Minibinder variants against a bacterial UPF0033 domain-containing protein

Target, UPF0033 domain-containing protein: MSAAAEAAMPLVDLSTYGCPLHYVKARQALSRMAPGERVAFLFSAGESAEQVRASLAEDGHRVLSVRPHGDTLQVEVAKAD

Starting binder: SRERLRREAEEIIRQIEAMLADPNVSEATQERIIVRGLQIQGRALEAGLVSGEREFLAAMERASSDRQFARDLLAIHRAALRELNQ

Predicted starting complex, target first:
């Protein structure tokens, strides 16, 4: 089952936050991670998700995928090396 | 560099102070200031040039509105600047 592969990567639901708090919380989560570790975030779709993706990329993190997840957007990120 | 971080801390302190003093600052401008303040402190901590990681993490956890978080960021950058001036 594909759920077992996703269970190896934590999922952090930030879909209740707007800009810039979603980025604040994403950065907090990433601050606890080692380089190269992966995490999936849930963001409210639209402008809010785009802002956080841009800010995470500016921080040097890698945005690995962006996928719909119900009314939210799932964004997979690898912590900067 | 230490000198670049000192200059950036001085700049962001002025920007946050101006933002907090002016209730009419646009939402977009507030967002840019907050994002920049976050990134400056992150770099200073990564470089090992300031302490206060615990306070920074706590402020991010407490964050519930732009202006509330900006007040926490202001205190954080003031403490960082004092450290950089030692």
């Amino acid at each position: 089952m594909s759920a077992a592969a996703e269970a190896a990567m934590p999922l952090v639901d930030l879909s209740t936050y707007g800009c810039p708090l979603h980025y604040v919380k994403a950065r907090q989560a990433l601050s606890r991670m080692a380089p190269g570790e992966r995490v999936a975030f849930l963001f409210s779709a639209g402008e809010s998700a785009e802002q956080v993706r841009a800010s995470l990329a500016e921080d040097g993190h890698r945005v690995l995928s962006v996928r719909p997840h119900g009314d939210t957007l799932q964004v997979e990120v690898a912590k900067a090396d | 560099s230490r000198e670049r971080l000192r200059r950036e801390a001085e700049e962001i302190i002025r920007q946050i102070e101006a933002m907090l003093a002016d209730p009419n600052v646009s939402e977009a401008t507030q967002e840019r200031i907050i994002v920049r303040g976050l990134q400056i402190q992150g770099r200073a901590l990564e470089a090992g040039l300031v302490s206060g990681e615990r306070e920074f993490l706590a402020a991010m956890e407490r964050a519930s509105s732009d202006r509330q978080f900006a007040r926490d960021l202001l205190a954080i950058h003031r403490a960082a600047l004092r450290e950089l001036n030692q």

All structures and binding effects described here were computed, and none was measured.

Design 1. V35Y replaced the binder's Val35, in helix 2, which rested against target Tyr23. When the swap was introduced into the starting design, the first incumbent, predicted binding declined. The variant could not be placed reliably on the target, so it was only an inference that the aromatic ring was too large for the site.

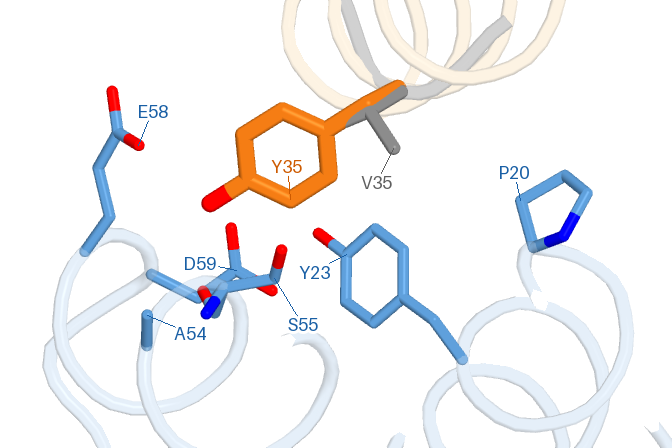
V35Y laid onto the earlier design's pose near target Pro20, Tyr23 and Ser55, with the old side chain gray, the new one orange and target residues blue. In every panel, a dashed line is a polar contact in that particular model; the discussion ignores those that don't recur across predictions.

Design 2. A63I changed a binder loop alanine whose backbone hydrogen-bonded to target Lys25. With this swap, the binder was predicted to rank below the incumbent. No trustworthy arrangement of the complex emerged. A branched side chain may have made it harder for the loop to present its backbone to the lysine.

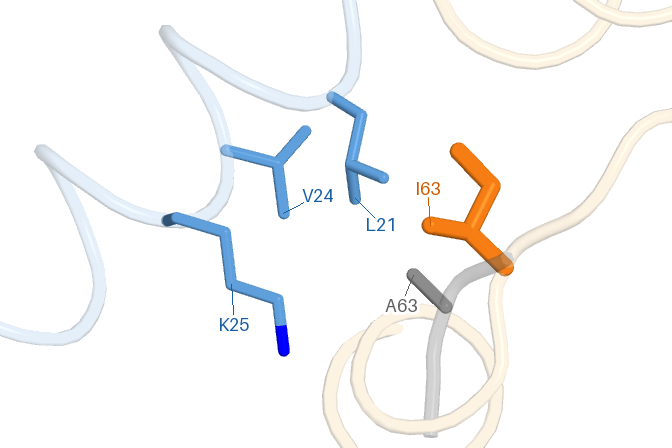
A63I with target Leu21, Val24 and Lys25.

Design 3. L38M/E61K altered binder Leu38, in helix 2, which lay against target Tyr23, Val24 and Arg27, and binder Glu61, in helix 3, which touched target Gln28 and made a backbone hydrogen bond to target Lys25. Against the incumbent, modelled binding was weaker. The binding geometry was uncertain, and neither swap could be blamed alone, although a new positive charge near target Lys25 was one plausible cost.

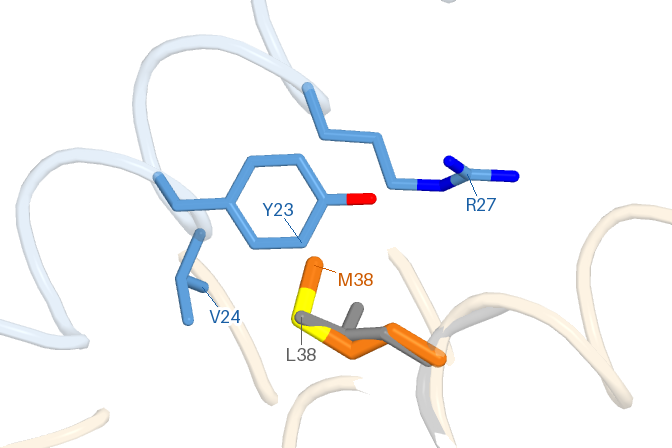
L38M superimposed on the earlier design's pose, with target Tyr23, Val24 and Arg27.

Design 4. E31S shortened the binder's Glu31, in helix 2, which contacted target Cys19 and Pro20. The computed outcome was strongly positive for binding, and this design became the incumbent. Ser31 kept the contact with target Pro20 and gave up the one with Cys19. A small, neutral side chain probably suited this largely nonpolar spot better than a carboxylate, which is costly to shield from water.

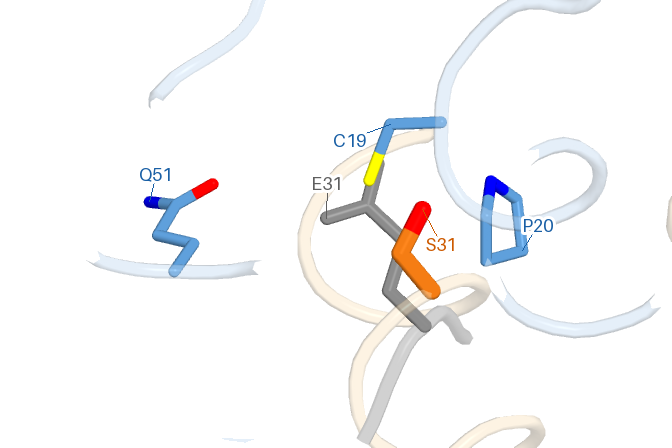
E31S with target Cys19, Pro20 and Gln51.

Design 5. V35I added a carbon to the binder valine that met target Tyr23. Taken alone, the variant was expected to bind about as tightly as the incumbent, and it was not kept. Ile35 reached target Pro20 as well as Tyr23, but the added contact brought no evident benefit.

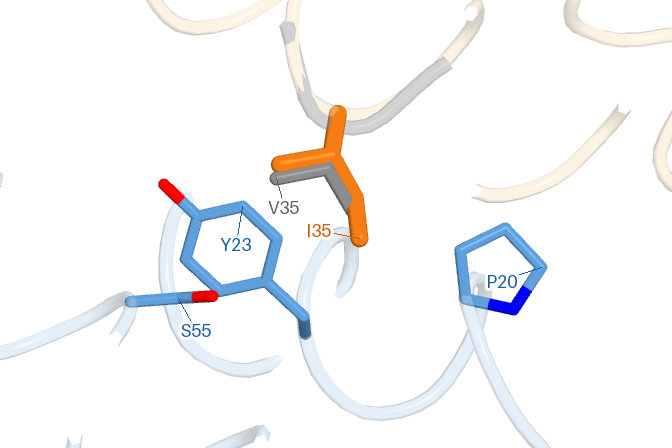
V35I with target Pro20, Tyr23 and Ser55.

Design 6. D66M replaced the binder's Asp66, in helix 4, which sat against target Pro20. When it was introduced, predicted binding held steady, and the incumbent stayed. Met66 touched the same proline, suggesting that neither a negative charge nor a long nonpolar chain offered a particular advantage here.

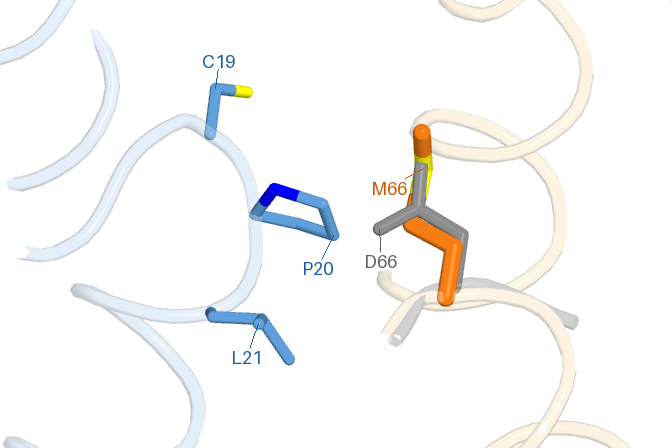
D66M with target Cys19, Pro20 and Leu21.

Design 7. M60L changed the binder's Met60, in helix 3, which lay across target Val24, Arg27 and Gln28 while its backbone hydrogen-bonded to target Lys25. With leucine there, the design ranked far below the incumbent in predicted binding. Its contacts could not be assigned with confidence. Both residues are hydrophobic, so shape was the likely issue: flexible, unbranched methionine can follow a surface that the shorter, forked leucine cannot.

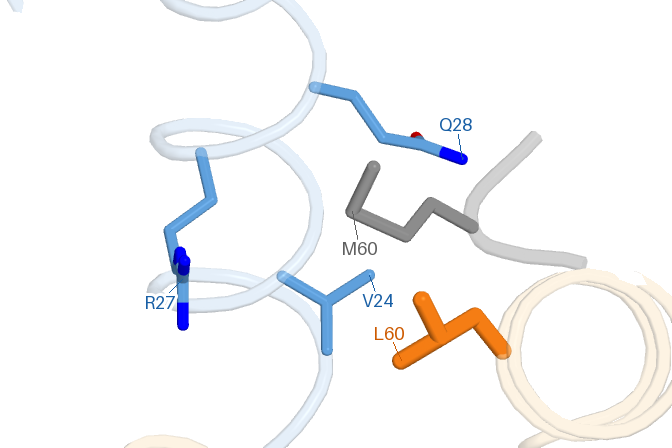
M60L with target Val24, Arg27 and Gln28.

Design 8. S31I/L38Y enlarged two residues of binder helix 2: Ser31, which touched target Pro20, and Leu38, which touched target Tyr23, Val24 and Arg27. Compared with the incumbent, computed binding was much weaker. No dependable bound structure resulted. Extra bulk at either position could have held the helix away from the target, but the effects were not separable.

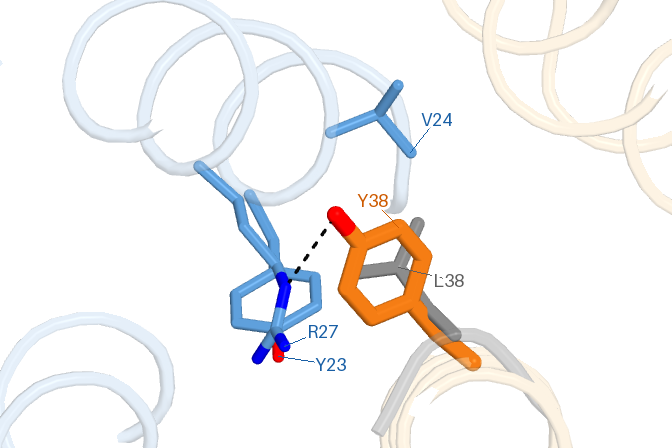
L38Y with target Tyr23, Val24 and Arg27.

Design 9. G42R put arginine in place of the binder's Gly42, in helix 2, which only grazed target Arg27. The computed outcome was sharply negative for binding, and the binder's position on the target was left unresolved. A long cationic side chain may have been both crowded and repelled by the target's arginine.

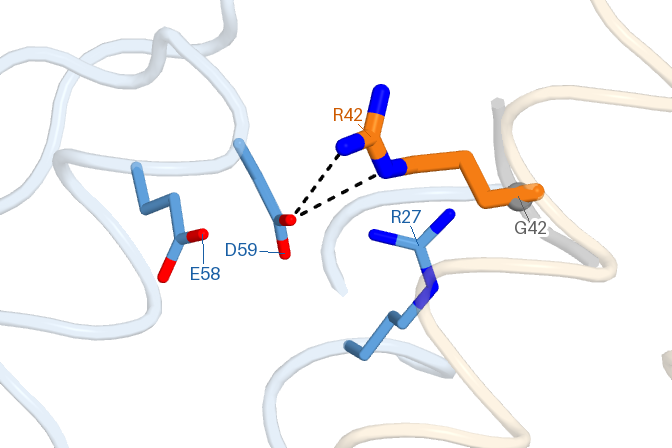
G42R with target Arg27, Glu58 and Asp59.

Design 10. L57H replaced the binder's Leu57, in helix 3, which had only marginal contact with target Ser31. On its own, the swap was predicted to leave the binder far less tightly bound than the incumbent. There was no reliable complex to inspect, and the old contact did not explain so large a loss. Leucine may have supported the binder's own helical packing, which polar histidine would do poorly.

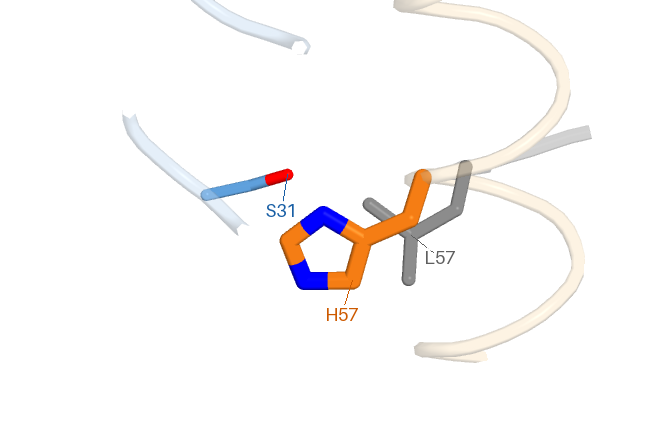
L57H laid onto the earlier design's pose, with target Ser31.

Design 11. L38V trimmed the binder leucine that spanned target Tyr23, Val24 and Arg27. When it was introduced into the incumbent, predicted binding improved, and it was carried forward alongside E31S. Val38 still met target Tyr23 and Arg27 but no longer Val24. The shorter side chain may have let helix 2 settle more comfortably against the target, outweighing the lost contact.

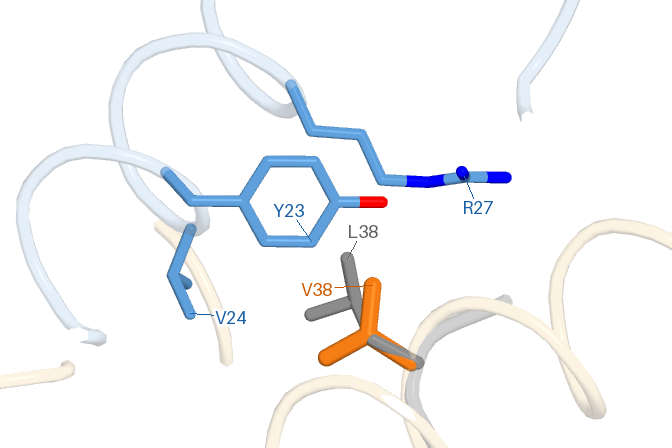
L38V with target Tyr23, Val24 and Arg27.

Design 12. L57P/S64T changed binder Leu57, now at the fringe of target Gln28 and Ser31, and binder Ser64, a loop residue that brushed target Leu21. With both swaps, the design fell below the incumbent in modelled binding. Pro57 lightly touched target Gln28, Thr64 still skimmed target Leu21, and binder Gln39 lost a hydrogen bond to the backbone of target Ser55. Proline within helix 3 could have distorted it and shifted the binder, though neither swap was tested alone.

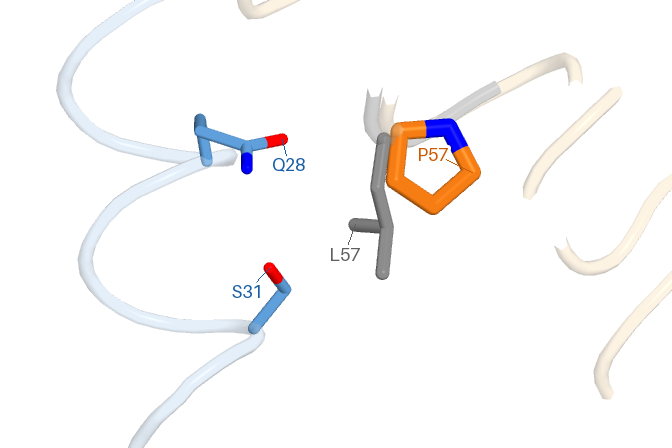
L57P with target Gln28 and Ser31.

Design 13. V35Y was tried in the binder now carrying Ser31 and Val38, where Val35 still leaned on target Tyr23. Against this incumbent, predicted binding was far weaker. Tyr35 contacted target Cys19, Pro20, Tyr23 and Gln51. Its wider reach probably reflected crowding more than a good fit, in line with design 1.

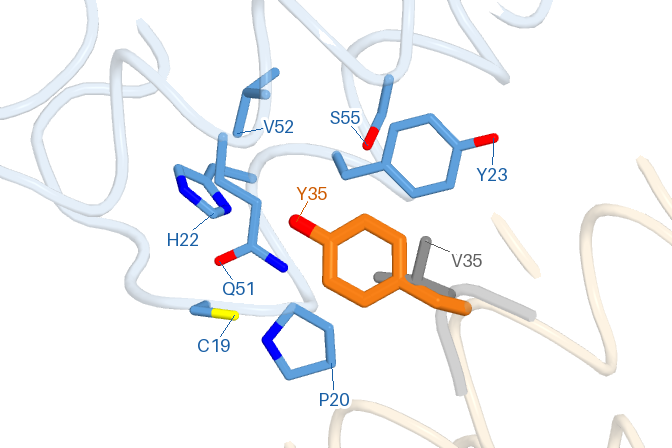
V35Y with target Cys19, Pro20, Tyr23 and Gln51.

Design 14. V35I was also revisited in this background, again extending the binder valine beside target Tyr23. The computed outcome was flat for binding, and the incumbent was retained. Ile35 touched target Pro20 and Tyr23, as in design 5. The site seemed to have room for a slightly larger aliphatic group without rewarding it.

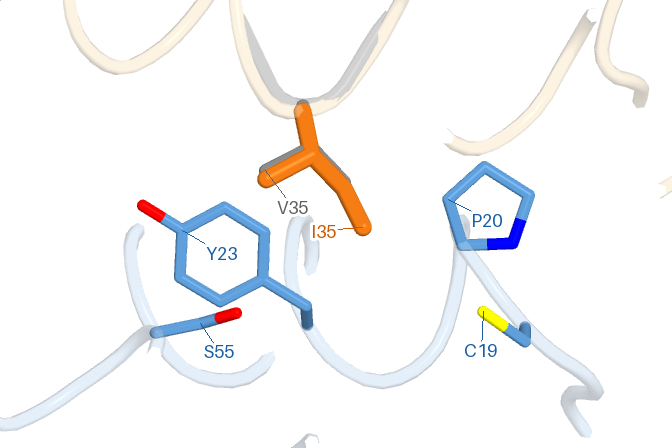
V35I with target Cys19, Pro20, Tyr23 and Ser55.

Design 15. I34L exchanged the binder's Ile34, in helix 2 against target Pro20, for its isomer. Taken alone, the variant was expected to bind less tightly than the incumbent. Leu34 met the same proline, so the contacts did not account for the decline. Moving the branch point may have spoiled the fit against the proline ring or within the binder.

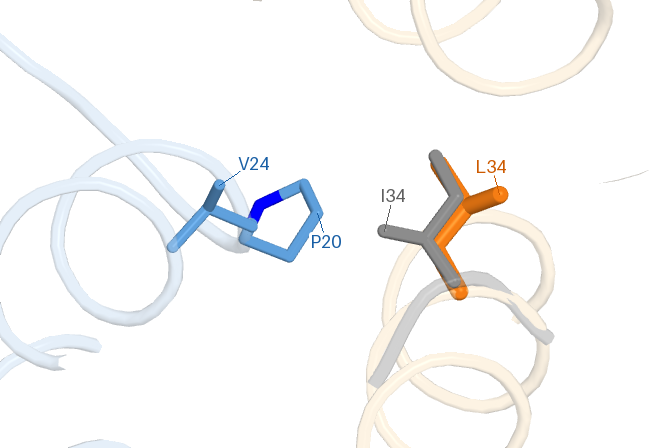
I34L with target Pro20 and Val24.

Design 16. Q39E changed the binder's Gln39, in helix 2, which hydrogen-bonded to target Tyr23, Asp59 and the backbone of Ser55, and lay against target Glu58. When glutamate was introduced, predicted binding declined. Glu39 made none of those bonds and put a negative charge close to target Asp59. Losing the amide's hydrogen-bond donor and adding repulsion probably both contributed.

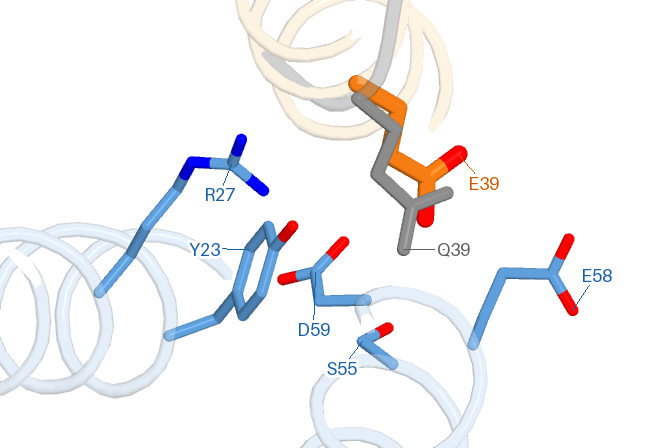
Q39E with target Tyr23, Ser55, Glu58 and Asp59.

Design 17. V35I/D66P combined swaps at binder Val35, next to target Tyr23, and binder Asp66, next to target Pro20. With the pair, the design ranked above the incumbent in predicted binding and replaced it. Ile35 contacted target Pro20 and Tyr23, and Pro66 contacted target Pro20, while a salt bridge between binder Glu61 and target Arg32 was lost. Since V35I alone had been neutral, the gain appeared to need Pro66, either by itself or together with Ile35. Near the start of helix 4, proline may have stiffened the backbone while offering a compact nonpolar ring, a combination that methionine lacked in design 6.

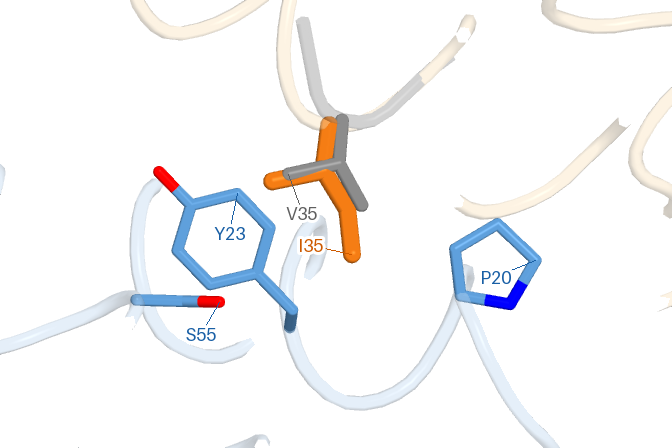
V35I with target Pro20, Tyr23 and Ser55.

Design 18. Q39N shortened the binder glutamine that hydrogen-bonded to target Tyr23, Asp59 and the Ser55 backbone and touched target Glu58. Relative to the incumbent, modelled binding was much weaker. Asn39 retained only the bond to target Tyr23. The amide was preserved, so the likely shortfall was reach.

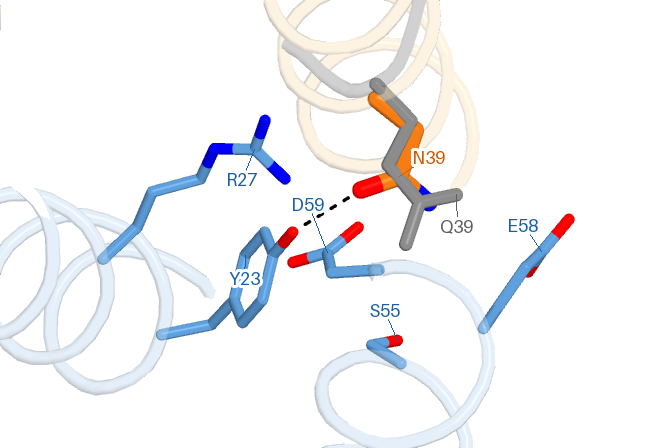
Q39N with target Tyr23, Ser55, Glu58 and Asp59.

Design 19. I35W replaced the binder isoleucine lying against target Pro20 and Tyr23. The computed outcome was strongly negative for binding, and the incumbent stood. Trp35 spread over target Cys19, Pro20, His22, Tyr23, Gln51 and Ser55, and hydrogen-bonded to that serine. Meanwhile, binder Gln39 gained a hydrogen bond to target Glu58 but lost those to target Asp59 and the Ser55 backbone. The bulky indole apparently won its contacts at the expense of a more valuable polar network.

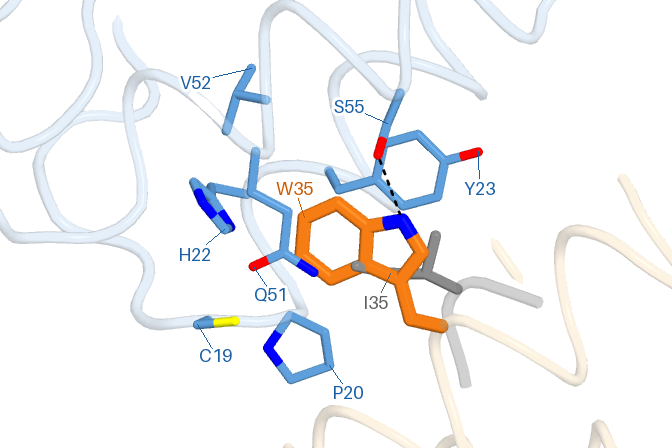
I35W with target Cys19, Pro20, His22, Tyr23, Gln51 and Ser55.

The best overall was design 17, which carried E31S/V35I/L38V/D66P. It ranked far above the starting binder in predicted binding, and its interface was modelled with confidence.

Final binder: SRERLRREAEEIIRQIEAMLADPNVSEATQSRIIIRGVQIQGRALEAGLVSGEREFLAAMERASSPRQFARDLLAIHRAALRELNQ

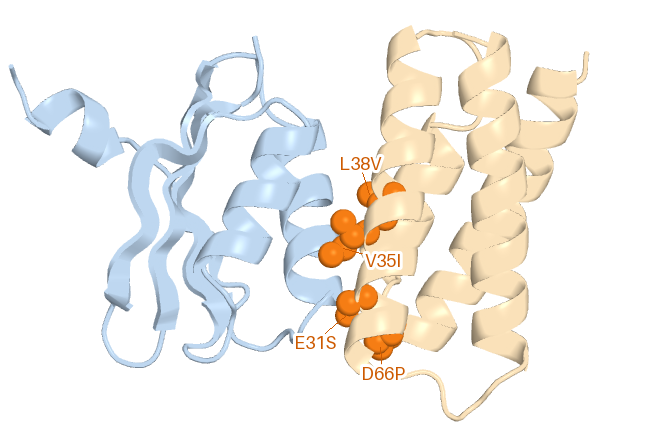
The whole final complex, with the target pale blue, the binder pale orange and the side chains that differ from the start as orange spheres.

The predictions favored compact binder side chains against the target's Pro20, Tyr23 and Arg27. On binder helix 2, that meant a small, neutral serine at 31, isoleucine over leucine at 34, valine or isoleucine at 35, and valine over leucine at 38. Binder position 39 favored glutamine, which had both the length and the donor group to engage target Tyr23, Asp59 and the Ser55 backbone. Elsewhere on the binder, the preferred design kept flexible Met60 across target Val24, Arg27 and Gln28, and the backbones of Met60, Glu61 and Ala63 hydrogen-bonded to target Lys25. Binder Pro66, favored in the company of Ile35, met target Pro20, and binder Phe69, never varied, met target Val24.

In the binder, the predictions disfavored aromatic rings at 35, an acid or a shorter amide at 39, arginine at 42, histidine at 57, leucine at 60 and isoleucine at 63. Overall, they favored a close fit that preserved the hydrogen bonds of binder Gln39 over larger side chains that simply touched more of the target.